User: The target is large ribosomal subunit protein uL29 from a Deltaproteobacteria bacterium.

Target sequence: MKAREFRNMDPEQIKNEIRNLKESLFKLRFQHFTGQLDNPMKLRNTRRDLARAYTVLREKLGQKDISNKKSK

Starting nanobody, numbered sequentially: QVQLVESGGGLVQAGDSLTLSCAASGRTISDSTMGWFRQHPGKEREFVASITPYYGFKYYADSVKGRFTISRDDVKNMVYLQMNSLKPEDTAVYYCAAYDGSGYYNSAESYDYWGQGTQVTVSS

The two are predicted to dock like this:
């Protein structure tokens, strides 16, 4: 998933995706550890997507905090 | 051997409702993102809806938002698409798809497994 796709999400949607990506990453790590992971690119792609989601969420929450400090 | 079988398609009139079902066999869908796509004659498959595993977050194409509802039953290994307020523009072959993992995926290229499709025809 590209960073632009995360930027089209609101912060709550990004938080939801992060929760699901963490669950998938945990499962993929277990499959990798047990030799059951056929496609290691799923693990790398999931790590990349999770990192991108955190980056975009931090940007949106930072912009939101700046907007909240600017009173009417 | 993963198999997805859609059902519930048919001929209806504008304004009617239909429920599509997708039965999965050969493996559980409890760790999979499930999606519905549709294909109009002579066009590429387009995204309709998806639902993530675990927390079950739902995503919709703008053209169906508010009219269609995706759901899943991981115990029965089923995925559903409730289609309300159907329009002639909704006429298409509807496909169930699965991706082994989580994520919001609105691209057909991201899905690993596909059903054979069920025809939905909406007359005016």
């Amino acid at each position: 998933m590209k960073a632009r796709e995360f930027r089209n999400m609101d912060p709550e949607q990004i938080k939801n995706e992060i929760r699901n990506l963490k669950e998938s990453l945990f499962k993929l790590r277990f499959q990798h550890f047990t030799g059951q992971l056929d496609n290691p690119m799923k693990l790398r792609n999931t790590r990349r997507d999770l990192a991108r989601a955190y980056t975009v969420l931090r940007e949106k929450l930072g912009q939101k905090d700046i907007s909240n400090k600017k009173s009417k | 051997q993963v198999q997805l079988v859609e059902s519930g398609g048919g001929l209806v009139q504008a304004g009617d409702s239909l429920t599509l079902s997708c039965a999965a066999s050969g493996r559980t869908i409890s760790d999979s993102t499930m999606g519905w796509f549709r294909q109009h004659p002579g066009k590429e498959r387009e995204f309709v809806a998806s639902i993530t595993p675990y927390y079950g977050f739902k995503y919709y194409a703008d053209s169906v938002k508010g009219r269609f509802t995706i759901s899943r039953d991981d115990v029965k290994n089923m995925v559903y698409l409730q289609m309300n307020s159907l329009k002639p523009e909704d006429t298409a072959v509807y496909y169930c798809a699965a991706y082994d993992g989580s994520g919001y995926y609105n691209s057909a290229e991201s899905y690993d497994y596909w059903g054979q499709g069920t025809q939905v025809t909406v007359s005016s």

Reply: All structures and binding outcomes here are predictions from modeled interfaces, not measurements.

User: What does S102T+Y104F do in the binder's CDR3?

Reply: It comes out about level in the prediction, so the starting design remains the parent. The pose shifts. S102 rests against target N20, whereas T102 hydrogen-bonds to target N20 and T46 and touches S24. F104 keeps the tyrosine's contact with target M9, loses M1 and gains a backbone hydrogen bond to E17. Losses in CDR2, against target E23 and N16, may offset the gains.

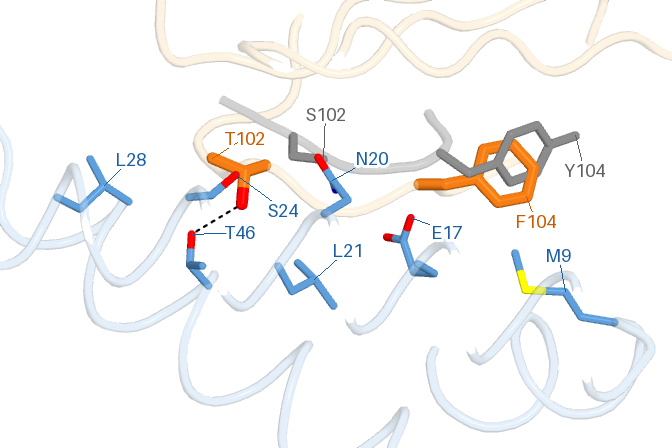
S102T+Y104F near target M9, E17, N20, S24 and T46, with old side chains gray, new ones orange and target residues blue. Each close-up shows one of several predicted models, with close polar atoms joined by dashes; the text follows the consensus of the predictions, so the two can differ.

User: What about D31Y+Y55R?

Reply: This variant falls behind in the prediction, with no reliable pose to inspect. In the parent, CDR1's D31 forms a salt bridge with target K27, and CDR2's Y55 lies against target R19. Tyrosine cannot supply that bridge, and arginine would put like charges together, so either mutation could be responsible.

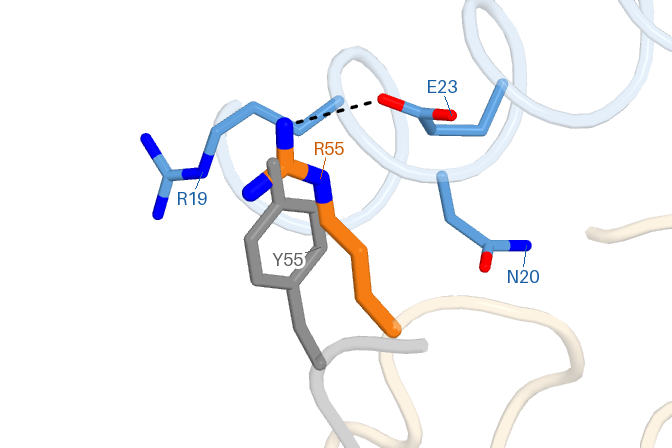
Y55R with target R19, N20 and E23.

User: And F57I+G101D?

Reply: The pair is predicted to destabilize the complex, and its placement is uncertain. Binder F57 covers target N16 and N20, which a smaller, branched isoleucine may do less well. G101 in CDR3 only grazes target S24, and aspartate adds bulk and charge where there was no side chain.

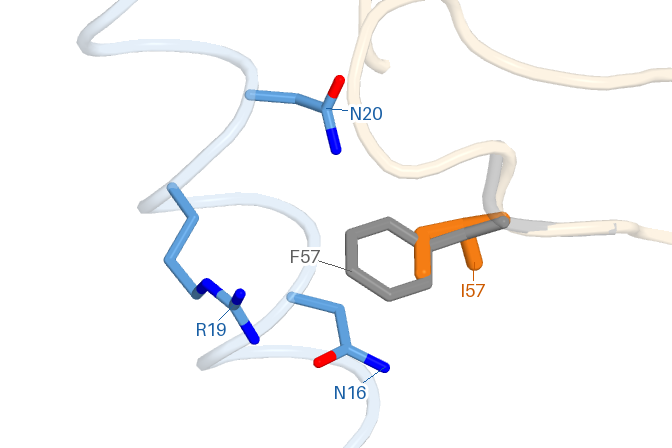
F57I laid onto the parent's pose, beside target N16, R19 and N20.

User: How does Y54F+Y105K fare?

Reply: It comes out ahead in the prediction and becomes the parent. The pose shifts, with binder position 54 moving from target N20 and E23 to E23 and K27. Y105 has no lasting target contact, but K105 forms a salt bridge with target D49, albeit near the like-charged R52. Binder D31 also gains a bridge to target K42. The new charge pairs plausibly help, though neither mutation is tested alone.

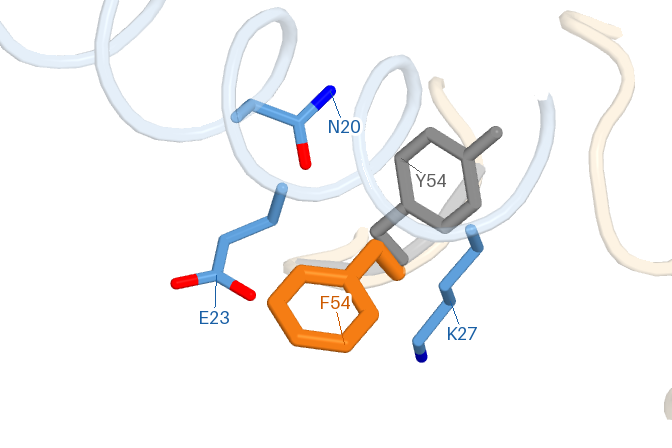
Y54F near target N20, E23 and K27, with the old binder laid onto the new pose.

User: What happens with F54Y+K105S?

Reply: The prediction puts it behind the parent. The restored tyrosine keeps phenylalanine's contacts with target E23 and K27 and also touches S24. Serine at binder 105 trades the salt bridge with target D49 for a hydrogen bond to E5. Since position 54 keeps its partners, the lost bridge is the likelier cost.

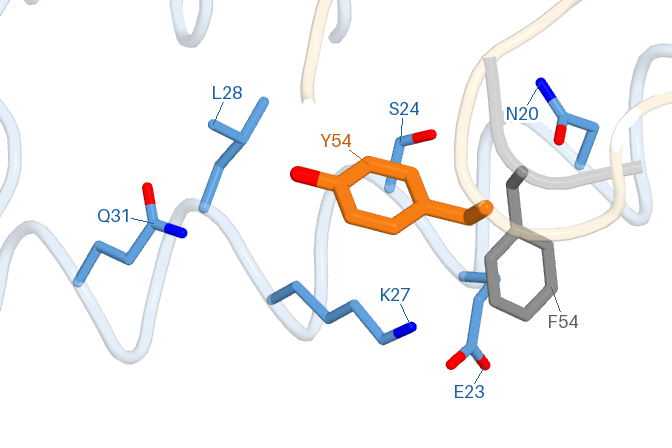
F54Y with target E23, S24 and K27.

User: What does S32I+Y104E do?

Reply: It is predicted to destabilize the complex greatly, and no dependable pose emerges. Isoleucine cannot make the hydrogen bond from CDR1's S32 to target K42. Binder Y104 lies against target E5 and M9, so glutamate would put a negative charge beside another acid and a nonpolar side chain, probably a poor match.

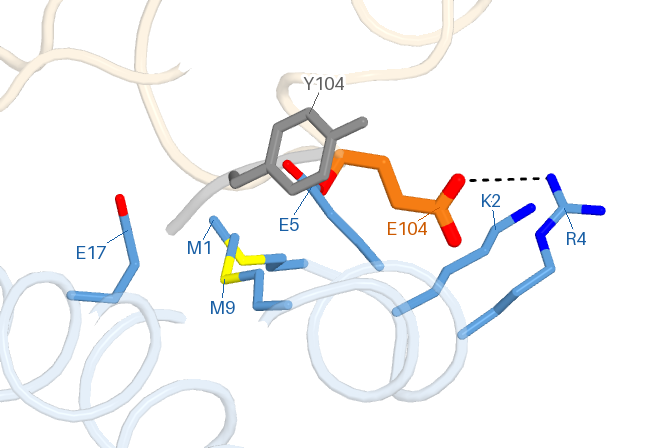
Y104E with target E5, M9 and E17.

User: And D100A+K105G?

Reply: This lands far behind in the prediction, without a trustworthy pose. In CDR3, D100 hydrogen-bonds to target N39 and, through the backbone, to N45. Alanine removes its polar side chain, while glycine at 105 removes the bridge to target D49 and may loosen the loop. Their effects cannot be separated here.

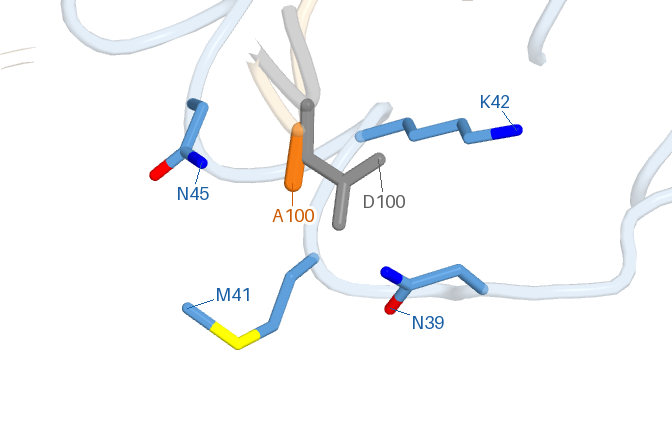
D100A with target N39, K42 and N45.

User: How about D100S+Y104P?

Reply: It is predicted to stabilize the complex greatly and becomes the parent. S100 retains aspartate's hydrogen bonds to target N39 and N45. P104 keeps the tyrosine's contacts with target E5 and M9 and adds F6 and E17. Binder F57 now also reaches target E17, and binder N106 gains a backbone hydrogen bond to E5. Proline's compact ring may fit this patch closely and steady the loop, though serine could share the credit.

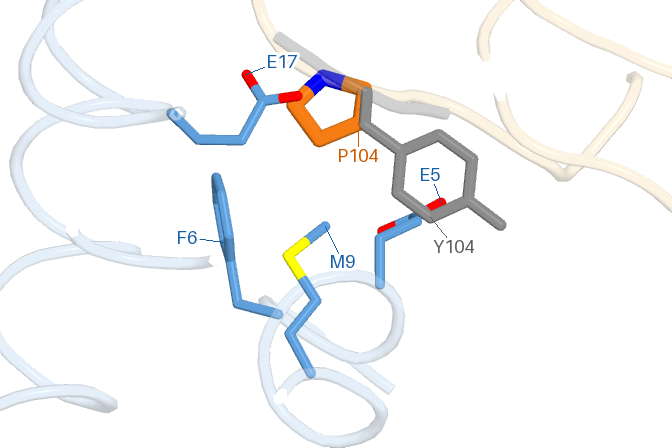
Y104P with target E5, F6, M9 and E17.

User: What comes of Y55F+K105L?

Reply: The variant drops far behind in the prediction and cannot be placed reliably. Binder Y55 lies against target R19 and N20, with a backbone hydrogen bond to N20 that phenylalanine could in principle keep. Leucine cannot replace K105's charge pairing with target D49, which seems the clearer loss, although the missing tyrosine hydroxyl may matter too.

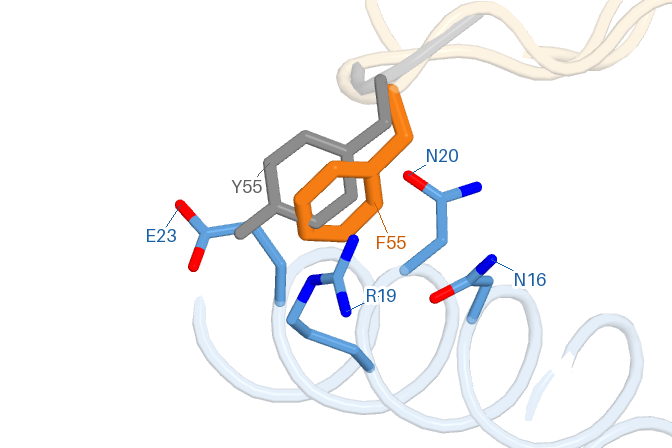
Y55F laid onto the parent's pose, beside target R19 and N20.

User: And K105S+N106S?

Reply: These mutations are predicted to destabilize the complex. S105 gives up the bridge to target D49 and merely brushes E5. S106 keeps asparagine's backbone hydrogen bond to target E5 and replaces its packing there with further hydrogen bonding. Every variant that removes K105 trails its parent, suggesting that the bridge is worth the proximity to target R52.

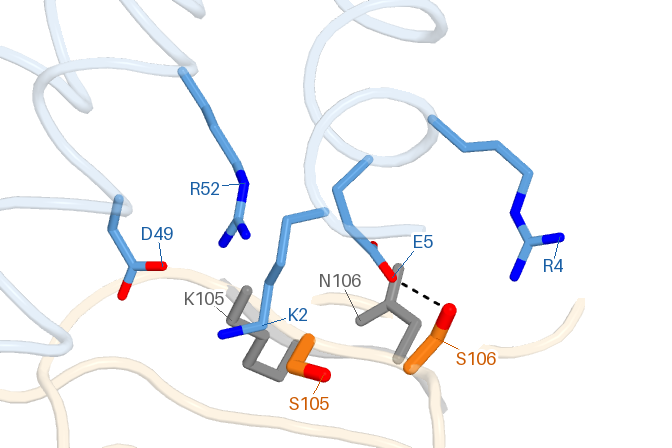
K105S+N106S with target E5, D49 and R52.

User: What does P53W+P104F do?

Reply: It comes out far behind in the prediction. In CDR2, P53's backbone hydrogen bond to target N20 gives way to tryptophan packing against S24 and K27, while binder F54 and S102 lose contacts with S24. F104 keeps target M9 and makes a backbone hydrogen bond to E17, but loses proline's packing against E5, F6 and E17. The larger rings may disrupt a close fit at either site.

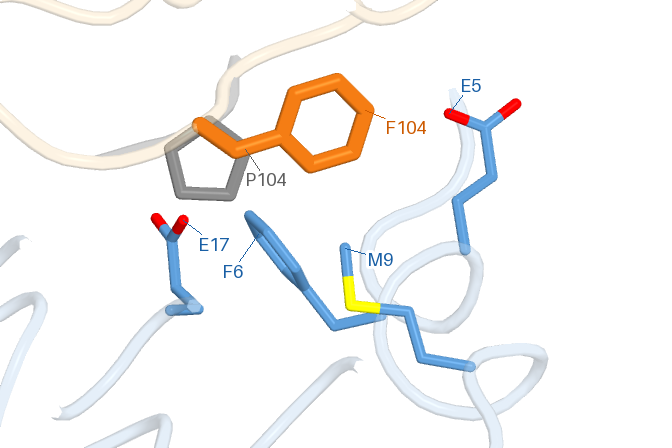
P104F with target E5, F6, M9 and E17.

User: How does G101N+Y113F compare?

Reply: A large destabilization is predicted, with no credible pose. Binder G101 only skims target K42, N45 and T46, and Y113 in CDR3 scarcely meets target N39. Such light contacts do not explain the result. Glycine may be needed for its small size or backbone flexibility.

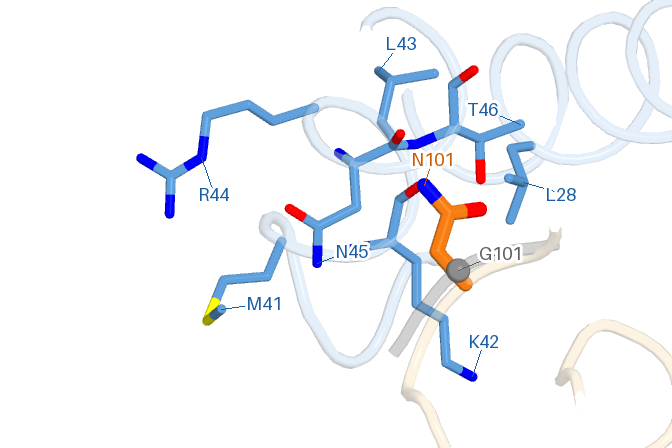
G101N laid onto the parent's pose, beside target K42, N45 and T46.

User: What about Y55R+G101Q?

Reply: The prediction leaves it far behind, and its position on the target is unresolved. Arginine would replace a ring lying against target R19 and N20 with a charge that R19 could repel. Glutamine may also crowd the space that binder G101 occupies near target K42, N45 and T46.

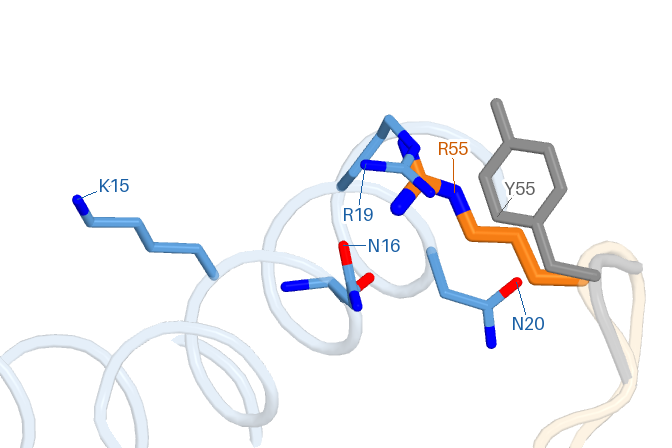
Y55R laid onto the parent's pose, beside target N16, R19 and N20.

User: And G101R+G103A?

Reply: Together they are predicted to destabilize the complex severely, leaving no reliable pose. R101 would bring a long, positive side chain near target K42. Binder G103 makes a backbone hydrogen bond to target D49, and even alanine's methyl group might disturb the loop shape that allows it.

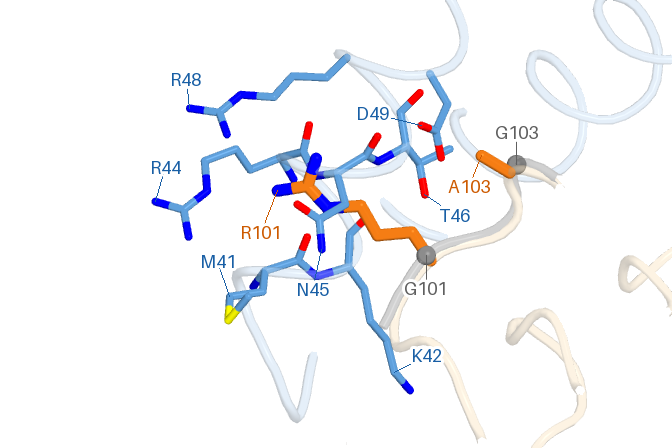
G101R+G103A laid onto the parent's pose, near target K42, N45, T46 and D49.

User: What happens with S100A+Y113S?

Reply: The predicted stability is essentially unchanged, and the parent stays. A100 loses serine's hydrogen bond to target N39, but keeps the backbone bond to N45 and touches M41. Position 113 loses only a faint contact with target N39, while binder T28 gains backbone hydrogen bonds to target D38 and K42. The N39 bond therefore looks replaceable, which hints that K105G is the larger problem in D100A+K105G.

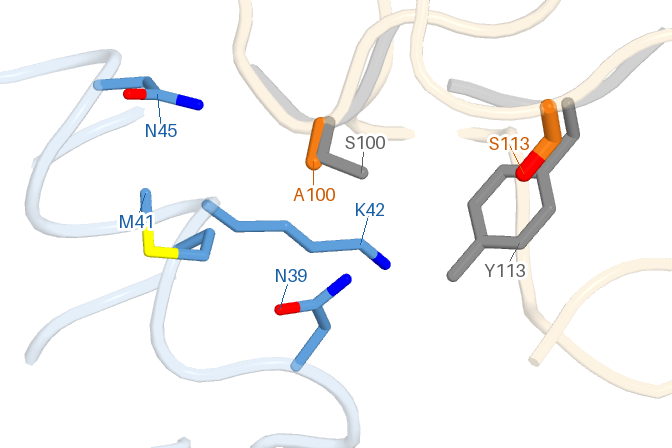
S100A+Y113S with target N39, M41, K42 and N45.

User: How about S102D+S107N?

Reply: It falls far behind in the prediction, and the pose is uncertain. Binder S102 hydrogen-bonds to target S24 and, through the backbone, to T46, while binder S107 bonds to target R4. Aspartate may be costly to bury between those neutral partners, and the longer asparagine may miss R4.

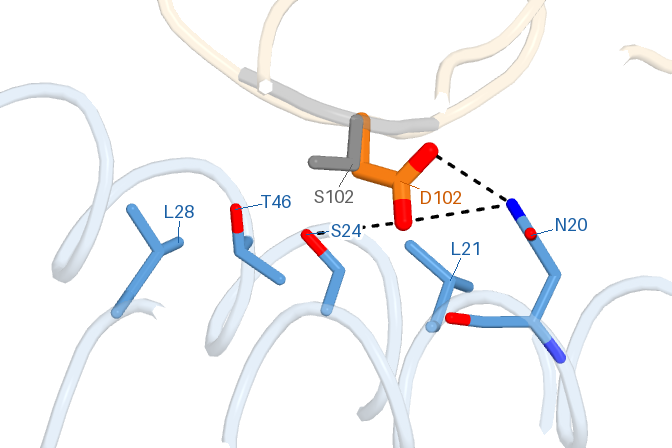
S102D with target N20, S24, L28 and T46.

User: What does F57V+G101A do?

Reply: A large loss of stability is predicted. The pose shifts, and V57 retains only target N16 from phenylalanine's spread over N16, E17 and N20. A101 makes just glancing contacts with target S24, L28 and T46. Binder D31 gains a bridge to target K27 but loses its packing on L28 and K42. Either the missing ring or the added methyl could unseat the binder.

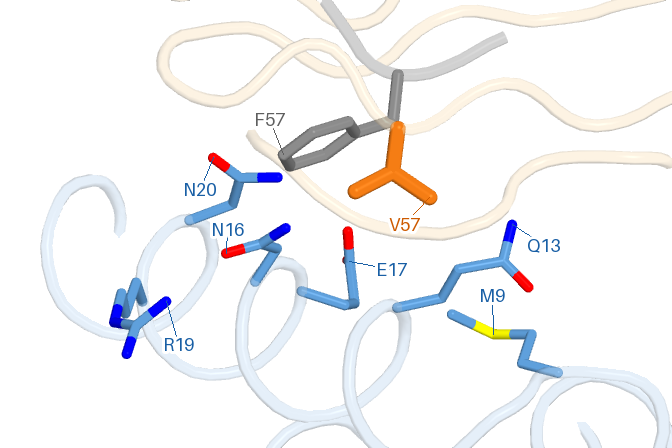
F57V with target N16, E17 and N20.

User: And D31F+G101S?

Reply: This comes out far behind in the prediction, with no dependable pose. Binder D31 rests against target L28 and forms a salt bridge with K42, which phenylalanine cannot do. Serine adds a side chain at 101, where every replacement accompanies a setback, though always alongside another mutation.

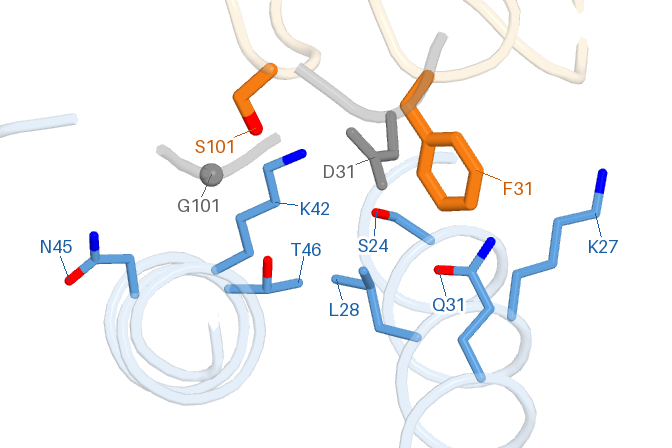
D31F+G101S with target L28, K42, N45 and T46.

User: Which design is best overall?

Reply: The one carrying Y54F+D100S+Y104P+Y105K comes out far ahead of the start in the prediction, with moderate confidence in its modeled interface.

Final sequence: QVQLVESGGGLVQAGDSLTLSCAASGRTISDSTMGWFRQHPGKEREFVASITPFYGFKYYADSVKGRFTISRDDVKNMVYLQMNSLKPEDTAVYYCAAYSGSGPKNSAESYDYWGQGTQVTVSS

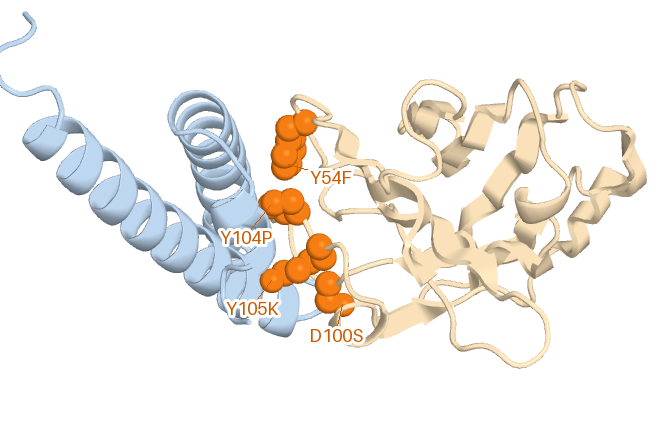
The final complex, with the target pale blue, the binder pale orange and side chains that differ from the start as orange spheres.

User: What does this target want from a binder?

Reply: The predictions favor a compact CDR3, supported by aromatic packing from CDR2 and charge pairs from CDR1. Because the mutations come in pairs, preferences at individual positions remain inferences.

In CDR3, they favor proline at 104 against target E5, F6, M9 and E17, and lysine at 105 opposite target D49. Glycines at 101 and 103 and small residues at 100 and 102 appear to let the loop hydrogen-bond to target S24, N45, T46 and D49. Serine or alanine can serve at 100, and 113 seems tolerant.

In CDR2, they favor rings at 54, 55 and 57 along the target helix from N16 to K27. In CDR1, binder D31 pairs with target K42, and binder R27 with target D38.

The predictions argue against any side chain at binder 101, an acid at 102 or 104, arginine at 55, smaller aliphatic residues at 57, bulky rings in place of P53 and P104, and removing the charge at 31 or 105.